# A minibinder against a Kosmotoga flavodoxin-like protein

The target is a flavodoxin-like protein from Kosmotoga, or possibly one domain of it. The site considered here lies where several loops meet a helical stretch toward its C-terminal end.

Target sequence: MKILILYSSKTGTTEKCARLLSKYLKSENSVVDLAKAGEVNPNEFDGIILGSCIRVGRIPGNVKKFVEKNLELLKKKRLGVFLCMGETQDRFEEYLSNNFSKDFLDSCVAKGYFGGEFNFDKMGFIVRKVIKKMSEGREYPSIKVENIRKFAEDFERGS

Starting binder: SLEPITEEELEELLRENGIETPAEIDALIDELRNVPGIPQDDPDMPALRRNFIETLERIKRKRAQ

All structures and binding effects described here are computed estimates that still need testing at the bench. Each candidate carries one or two binder mutations and is compared with the reference, the best design so far. The first reference is the 65-residue starting binder, which has no reliably predicted position on the target.

## The binder's helices and central loop

What does lysine in place of Glu31, in helix 2, do?

Result: The candidate comes out behind in the prediction. The side chain's charge is reversed, but neither version docks reliably, so there are no contacts to explain the difference.

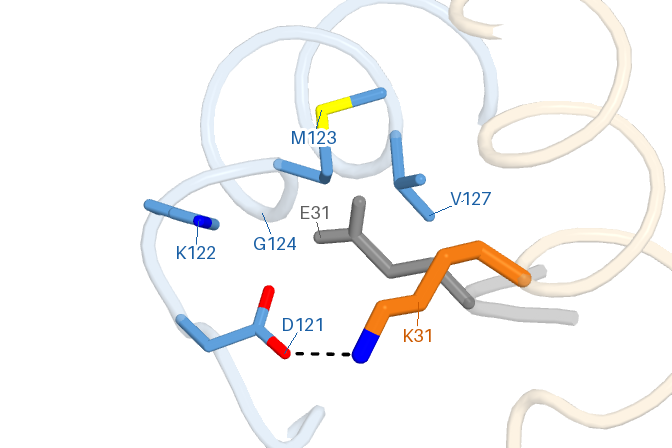
Lysine in place of Glu31 near target Lys122, Gly124 and Val127, with the old side chain gray, the new one orange and target residues blue. In every panel, a dashed line is a polar contact in that particular model; a bond that most other predictions lack is treated as absent in the text.

How does leucine in place of Ile38, in the central loop, fare?

Result: It falls behind in the prediction. Moving the branch point of a hydrophobic side chain leaves the binder without a settled pose.

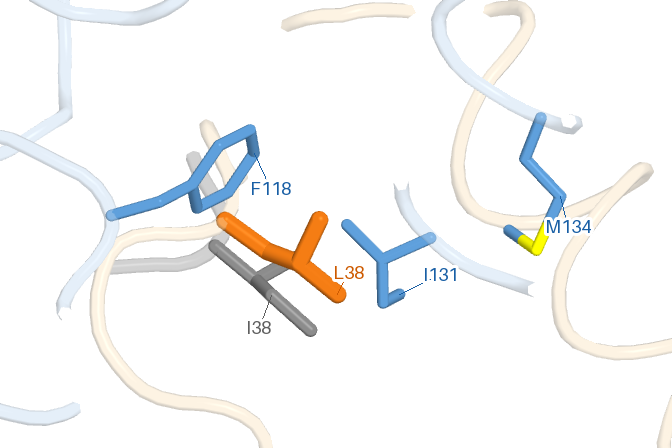
Leucine in place of Ile38, with target Phe118, Ile131 and Met134.

What about alanine in place of Glu31 and, in helix 3, isoleucine in place of Met45?

Result: The prediction puts this pair behind. One mutation removes a charge and the other stiffens a side chain, but placement stays too uncertain to interpret either.

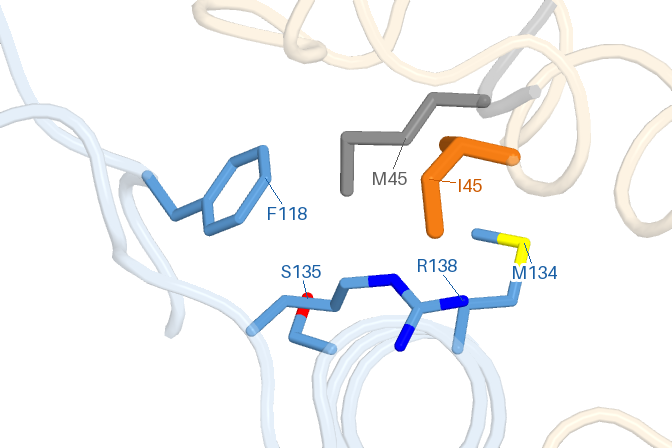
Isoleucine in place of Met45, with target Phe118, Met134 and Arg138.

What follows from tyrosine in place of Leu13, in helix 1, with valine in place of Ile38?

Result: This candidate also comes out behind. With a larger side chain on the helix and a smaller one in the loop, there is still no dependable interface to inspect.

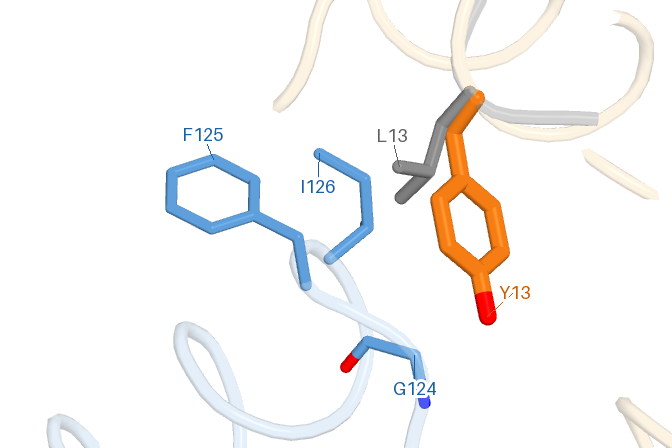
Tyrosine in place of Leu13 near target Phe125 and Ile126, with the old binder laid onto the new pose.

How does methionine in place of Gly37, in the central loop, compare?

Result: It comes out far ahead in the prediction and becomes the reference. The binder now has a defined pose, with Met37 resting against target Thr13, Cys84, Met85, Gly86, Gly116, Glu117 and Phe118. Glycine offers no side chain, whereas methionine is long, flexible and nonpolar. It probably anchors the loop by fitting among these residues.

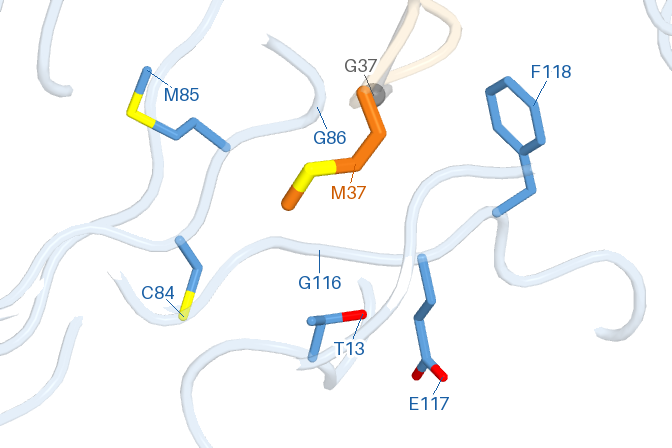
Methionine in place of Gly37, among target Thr13, Cys84, Met85, Glu117 and Phe118.

## Helix 2 and the flanking contacts

What happens with histidine in place of Glu31 and glycine in place of Leu32?

Result: The pair lands far behind in the prediction, and the pose becomes uncertain. In the reference, Glu31 hydrogen-bonds to the backbone of target Gly124 and touches Val127, while Leu32 lies against target Val130. Histidine may miss that bond, and glycine both removes nonpolar surface and tends to weaken helices. Either could be responsible.

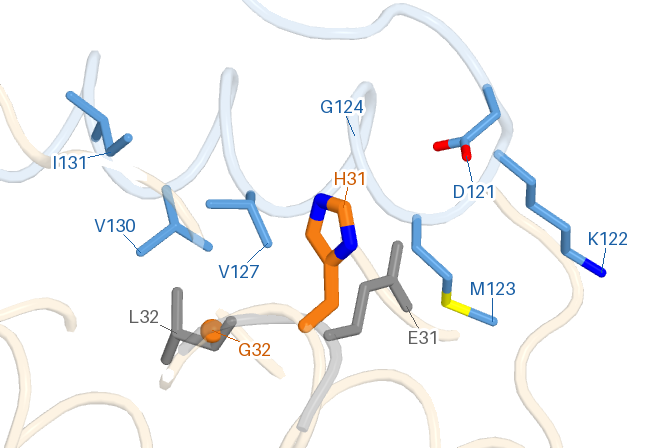
Histidine and glycine in place of Glu31 and Leu32, with target Gly124, Val127 and Val130.

And with aspartate in place of Pro4, near the N-terminus, plus phenylalanine in place of Glu31?

Result: The candidate is predicted far behind, with no reliable docking. Pro4 touches target Lys133 in the reference. Phenylalanine cannot make Glu31's hydrogen bond to target Gly124, a plausible cause, though the Pro4 mutation may contribute.

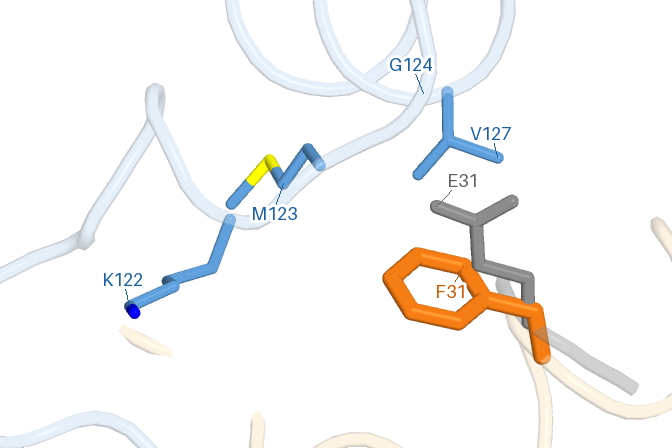
Phenylalanine in place of Glu31 near target Gly124 and Val127, with the candidate laid onto the earlier pose.

How do phenylalanine in place of Ile38 and aspartate in place of Gln40 fare in the loop?

Result: Together they come out far behind, and the predicted pose dissolves. In the reference, Ile38 meets target Phe118, while Gln40 touches target Val56 and Glu87 and bonds to Glu87 through its own backbone. Aspartate beside that glutamate could be repelled, but this candidate cannot separate charge from the ring's added bulk.

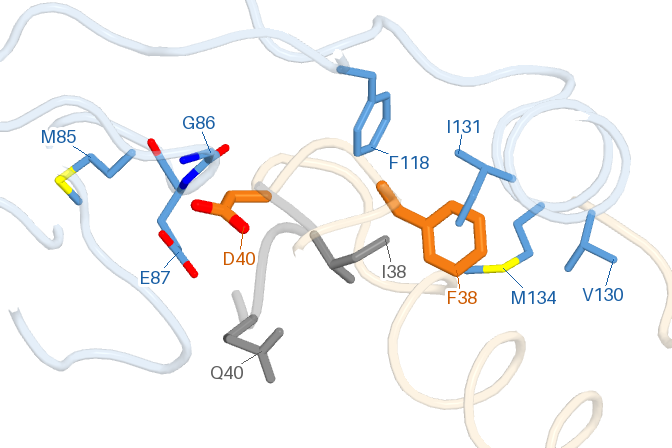
Phenylalanine and aspartate in place of Ile38 and Gln40 near target Phe118 and Glu87, with the candidate laid onto the earlier pose.

What about isoleucine in place of both Leu14, in helix 1, and Asp41, in the loop?

Result: The prediction places this candidate far behind, without a trustworthy pose. Reference Leu14 contacts target Ile126. Asp41 sits against target Glu87 and Arg91 and hydrogen-bonds to both the backbone and side chain of Thr88. An isoleucine side chain cannot form those bonds, which may matter more than the subtler change at position 14.

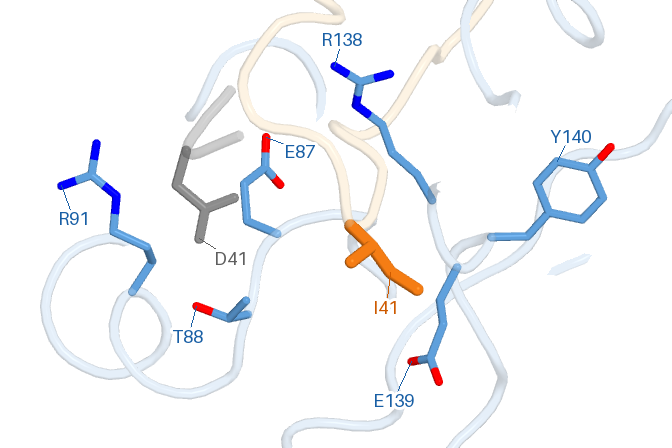
Isoleucine in place of Asp41 near target Glu87, Thr88 and Arg91, with the candidate laid onto the earlier pose.

## The central loop and its neighboring helices

What does phenylalanine in place of Ile38 do alongside tyrosine in place of Phe52, in helix 3?

Result: The pair comes out ahead in the prediction, and both mutations enter the reference. Where Ile38 touches target Phe118, Phe38 reaches target Ile131 and Met134, a nonpolar surface suited to a ring. Tyr52 keeps its predecessor's contacts with target Val130 and Met134.

Binder Val35 and Pro39 now meet target Phe118, while Met37 leaves it. Binder Pro4 and Gln40 lose target Lys133 and Val56, respectively. Neither mutation earns sole credit, but Phe38 is tolerated here, casting more suspicion on the earlier Asp40.

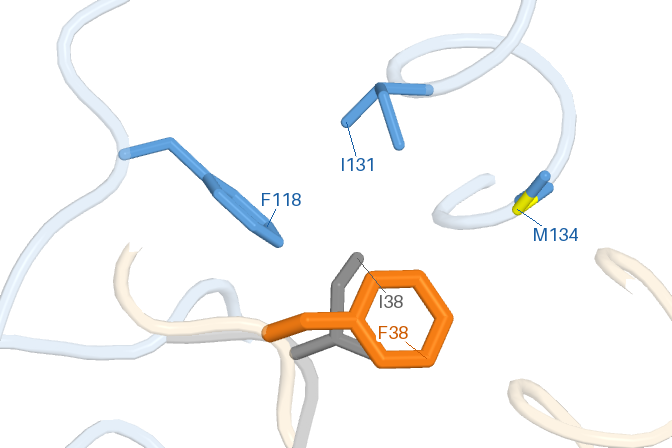
Phenylalanine in place of Ile38, with target Phe118, Ile131 and Met134.

How does leucine in place of Gln40 fare with isoleucine in place of Leu48, in helix 3?

Result: This combination drops far behind in the prediction and no longer docks convincingly. Reference Gln40 lies against target Glu87, and Leu48 against target Met134. Leucine may suit the charged neighbor poorly, or isoleucine's branching may disturb the helix's fit.

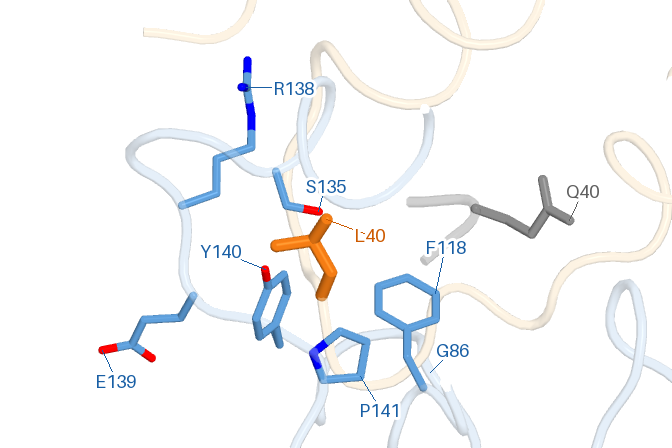
Leucine in place of Gln40 near target Gly86, Phe118 and Arg138, with the candidate laid onto the earlier pose.

What comes of isoleucine in place of Leu28, in helix 2, and valine in place of Pro46, in helix 3?

Result: The candidate moves ahead in the prediction and takes over as the reference. Position 28 touches target Ile126 before and after, and position 46 has no steady target contact in either form. Binder Leu14 and Leu32 pick up contacts with target Ile126 and Val127, while Asp44 and Arg49 lose packing against target Arg138 and Met134, respectively. Removing proline may steady helix 3, but the contacts give no clear explanation.

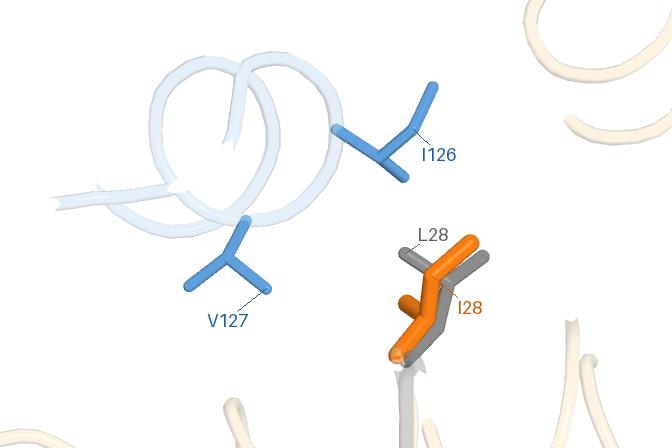
Isoleucine in place of Leu28, with target Ile126 and Val127.

## The loop, helix 2 and the N-terminal tail

What is the effect of lysine in place of Pro36 with glutamine in place of Asp41?

Result: They come out far behind in the prediction. Lys36 still touches target Thr11. Gln41 stays against target Glu87, and the backbones of binder residues 40 and 41 bond to it, but the Thr88 hydrogen bonds and Arg91 contact disappear. Aspartate's short, charged side chain seems better matched to this spot, although losing proline's rigidity could also hurt.

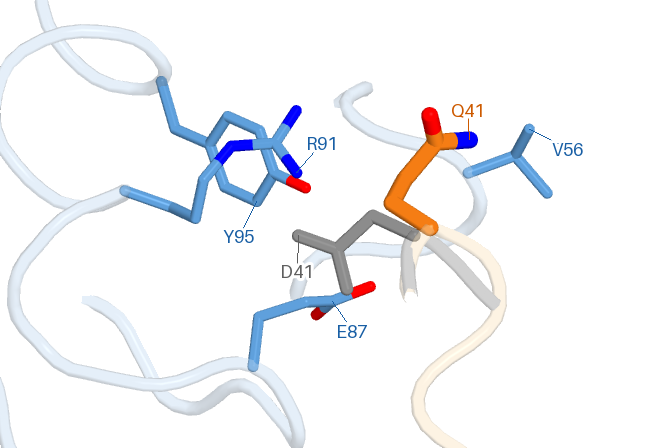
Glutamine in place of Asp41 near target Glu87 and Arg91, with the old binder laid onto the new pose.

What about tyrosine in place of Glu31 and aspartate in place of Gln40?

Result: Far behind is where the prediction puts this pair, with no stable placement. Both earlier concerns apply: a ring replaces the carboxylate that bonds to target Gly124, and a negative charge replaces the neutral neighbor of target Glu87.

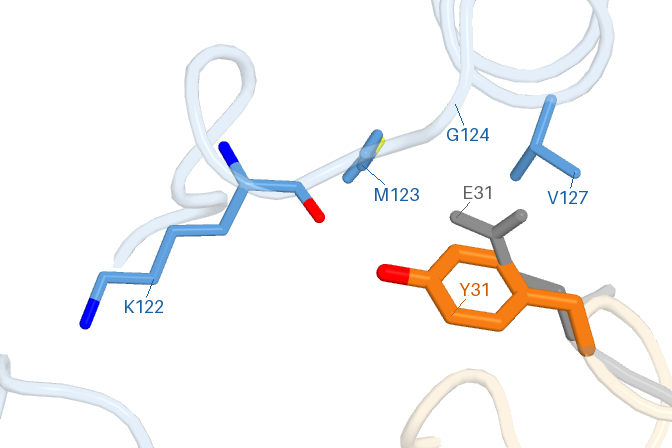
Tyrosine in place of Glu31 near target Gly124 and Val127, with the candidate laid onto the earlier pose.

How do glycine in place of Met37 and proline in place of Gln40 compare?

Result: The candidate comes out far behind in the prediction. Gly37 only grazes the target, giving up methionine's hold on Thr13, Cys84 and Met85, while Pro40 still touches target Glu87. Binder Phe38 and Met45 gain target Phe118, but Leu32 and Asp41 lose target Val127 and Arg91. Losing the anchor is the likeliest cause, given methionine's earlier effect alone.

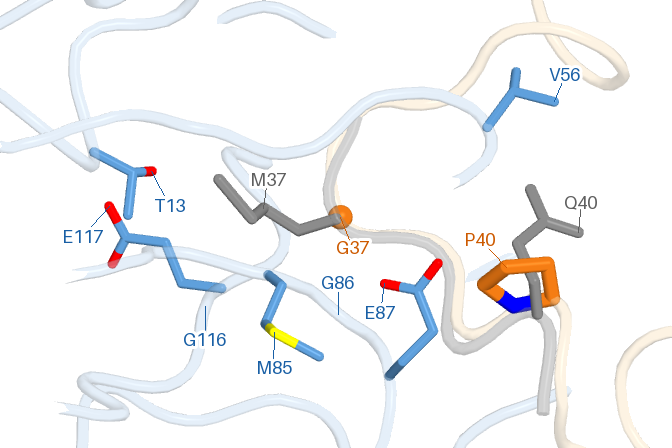
Glycine and proline in place of Met37 and Gln40, with target Thr13, Met85, Glu87 and Glu117.

What happens with asparagine in place of Glu31 and serine in place of Pro36?

Result: These mutations leave the design far behind in the prediction, its pose unresolved. Asparagine is shorter than glutamate and uncharged, so it may miss target Gly124. Serine may loosen the loop where Pro36 meets target Thr11.

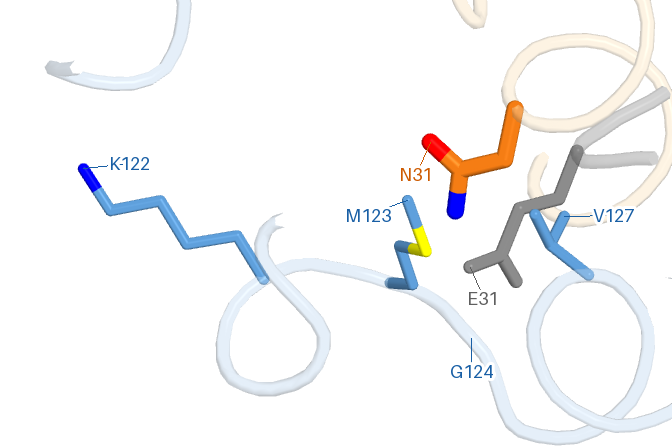
Asparagine in place of Glu31, with target Gly124 and Val127.

How does histidine in place of Glu3, in the N-terminal tail, fare?

Result: It comes out about level in the prediction, so the reference stays. Both side chains merely brush target Lys133, which probably explains why the charge matters so little.

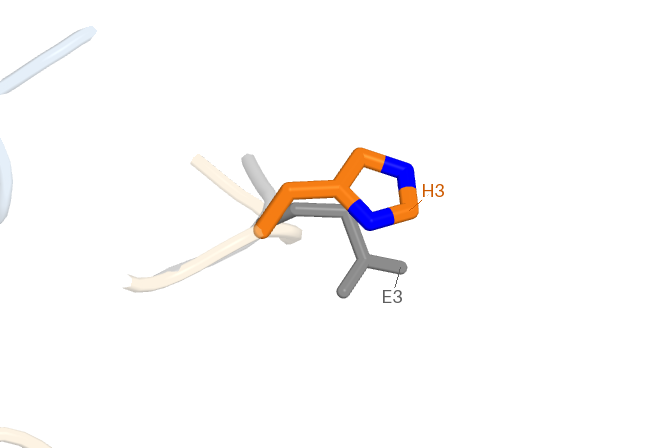
Histidine in place of Glu3, with no target residue close enough to be drawn.

What does isoleucine in place of Met37 do?

Result: This single mutation comes out far behind in the prediction. Ile37 keeps target Thr13 and Glu117 and adds Gly116 and Pro141, but loses Cys84 and Met85. Binder Phe38 trades target Ile131 for Phe118, and Leu2 gains target Arg138. Being nonpolar is apparently insufficient here, since the shorter, branched side chain seems to lack methionine's reach.

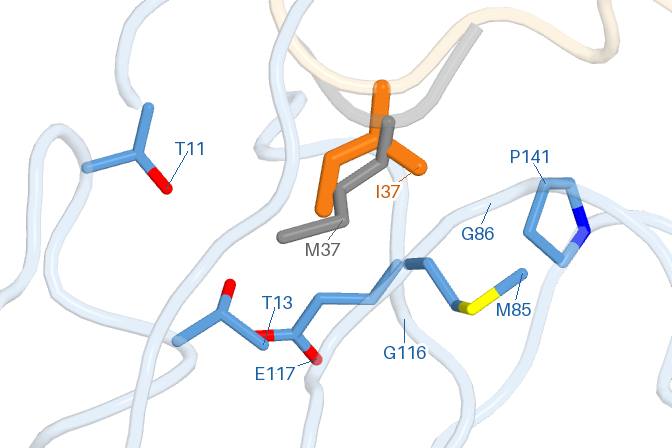
Isoleucine in place of Met37, with target Thr13, Met85, Gly116, Glu117 and Pro141.

## The whole interface

The best design carries Ile28, Met37, Phe38, Val46 and Tyr52. It comes out far ahead of the starting binder in the prediction, with a confidently modelled interface.

Final binder: SLEPITEEELEELLRENGIETPAEIDAIIDELRNVPMFPQDDPDMVALRRNYIETLERIKRKRAQ

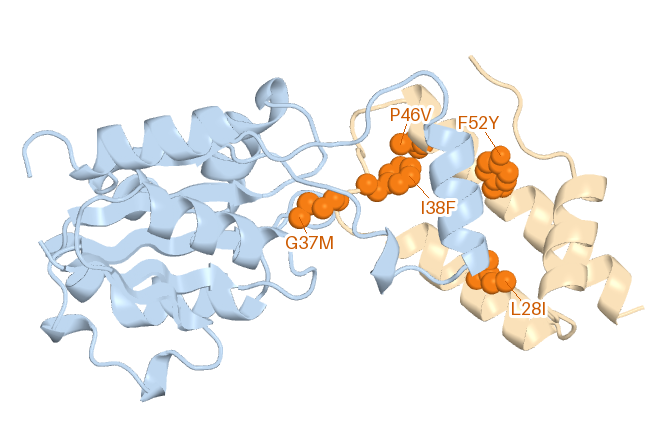
The final complex, with the target pale blue, the binder pale orange and side chains that differ from the start as orange spheres.

The predictions most clearly favor a long, flexible, nonpolar side chain at binder position 37, with methionine reaching target Cys84 and Met85. They also favor broad hydrophobic coverage of the target's helical stretch. Binder Leu13, Leu14 and Ile28 meet target Ile126, while Leu32, Phe38, Met45, Leu48 and Tyr52 together cover target Val127, Val130, Ile131 and Met134. Binder Val35 and Pro39 lie against target Phe118.

At the polar contacts, the predictions favor keeping Glu31 for the target's Gly124 backbone, Asp41 for target Thr88, and neutral Gln40 beside target Glu87. Those positions are only ever changed together with another once a pose exists, so their individual importance is inferred. The final model also has binder Asn34 hydrogen-bonded to target Arg55 and Asp44 in a salt bridge with target Arg138.

The predictions argue against glycine or isoleucine at position 37 and, more tentatively, against a negative charge at 40 or replacing the carboxylates at 31 and 41.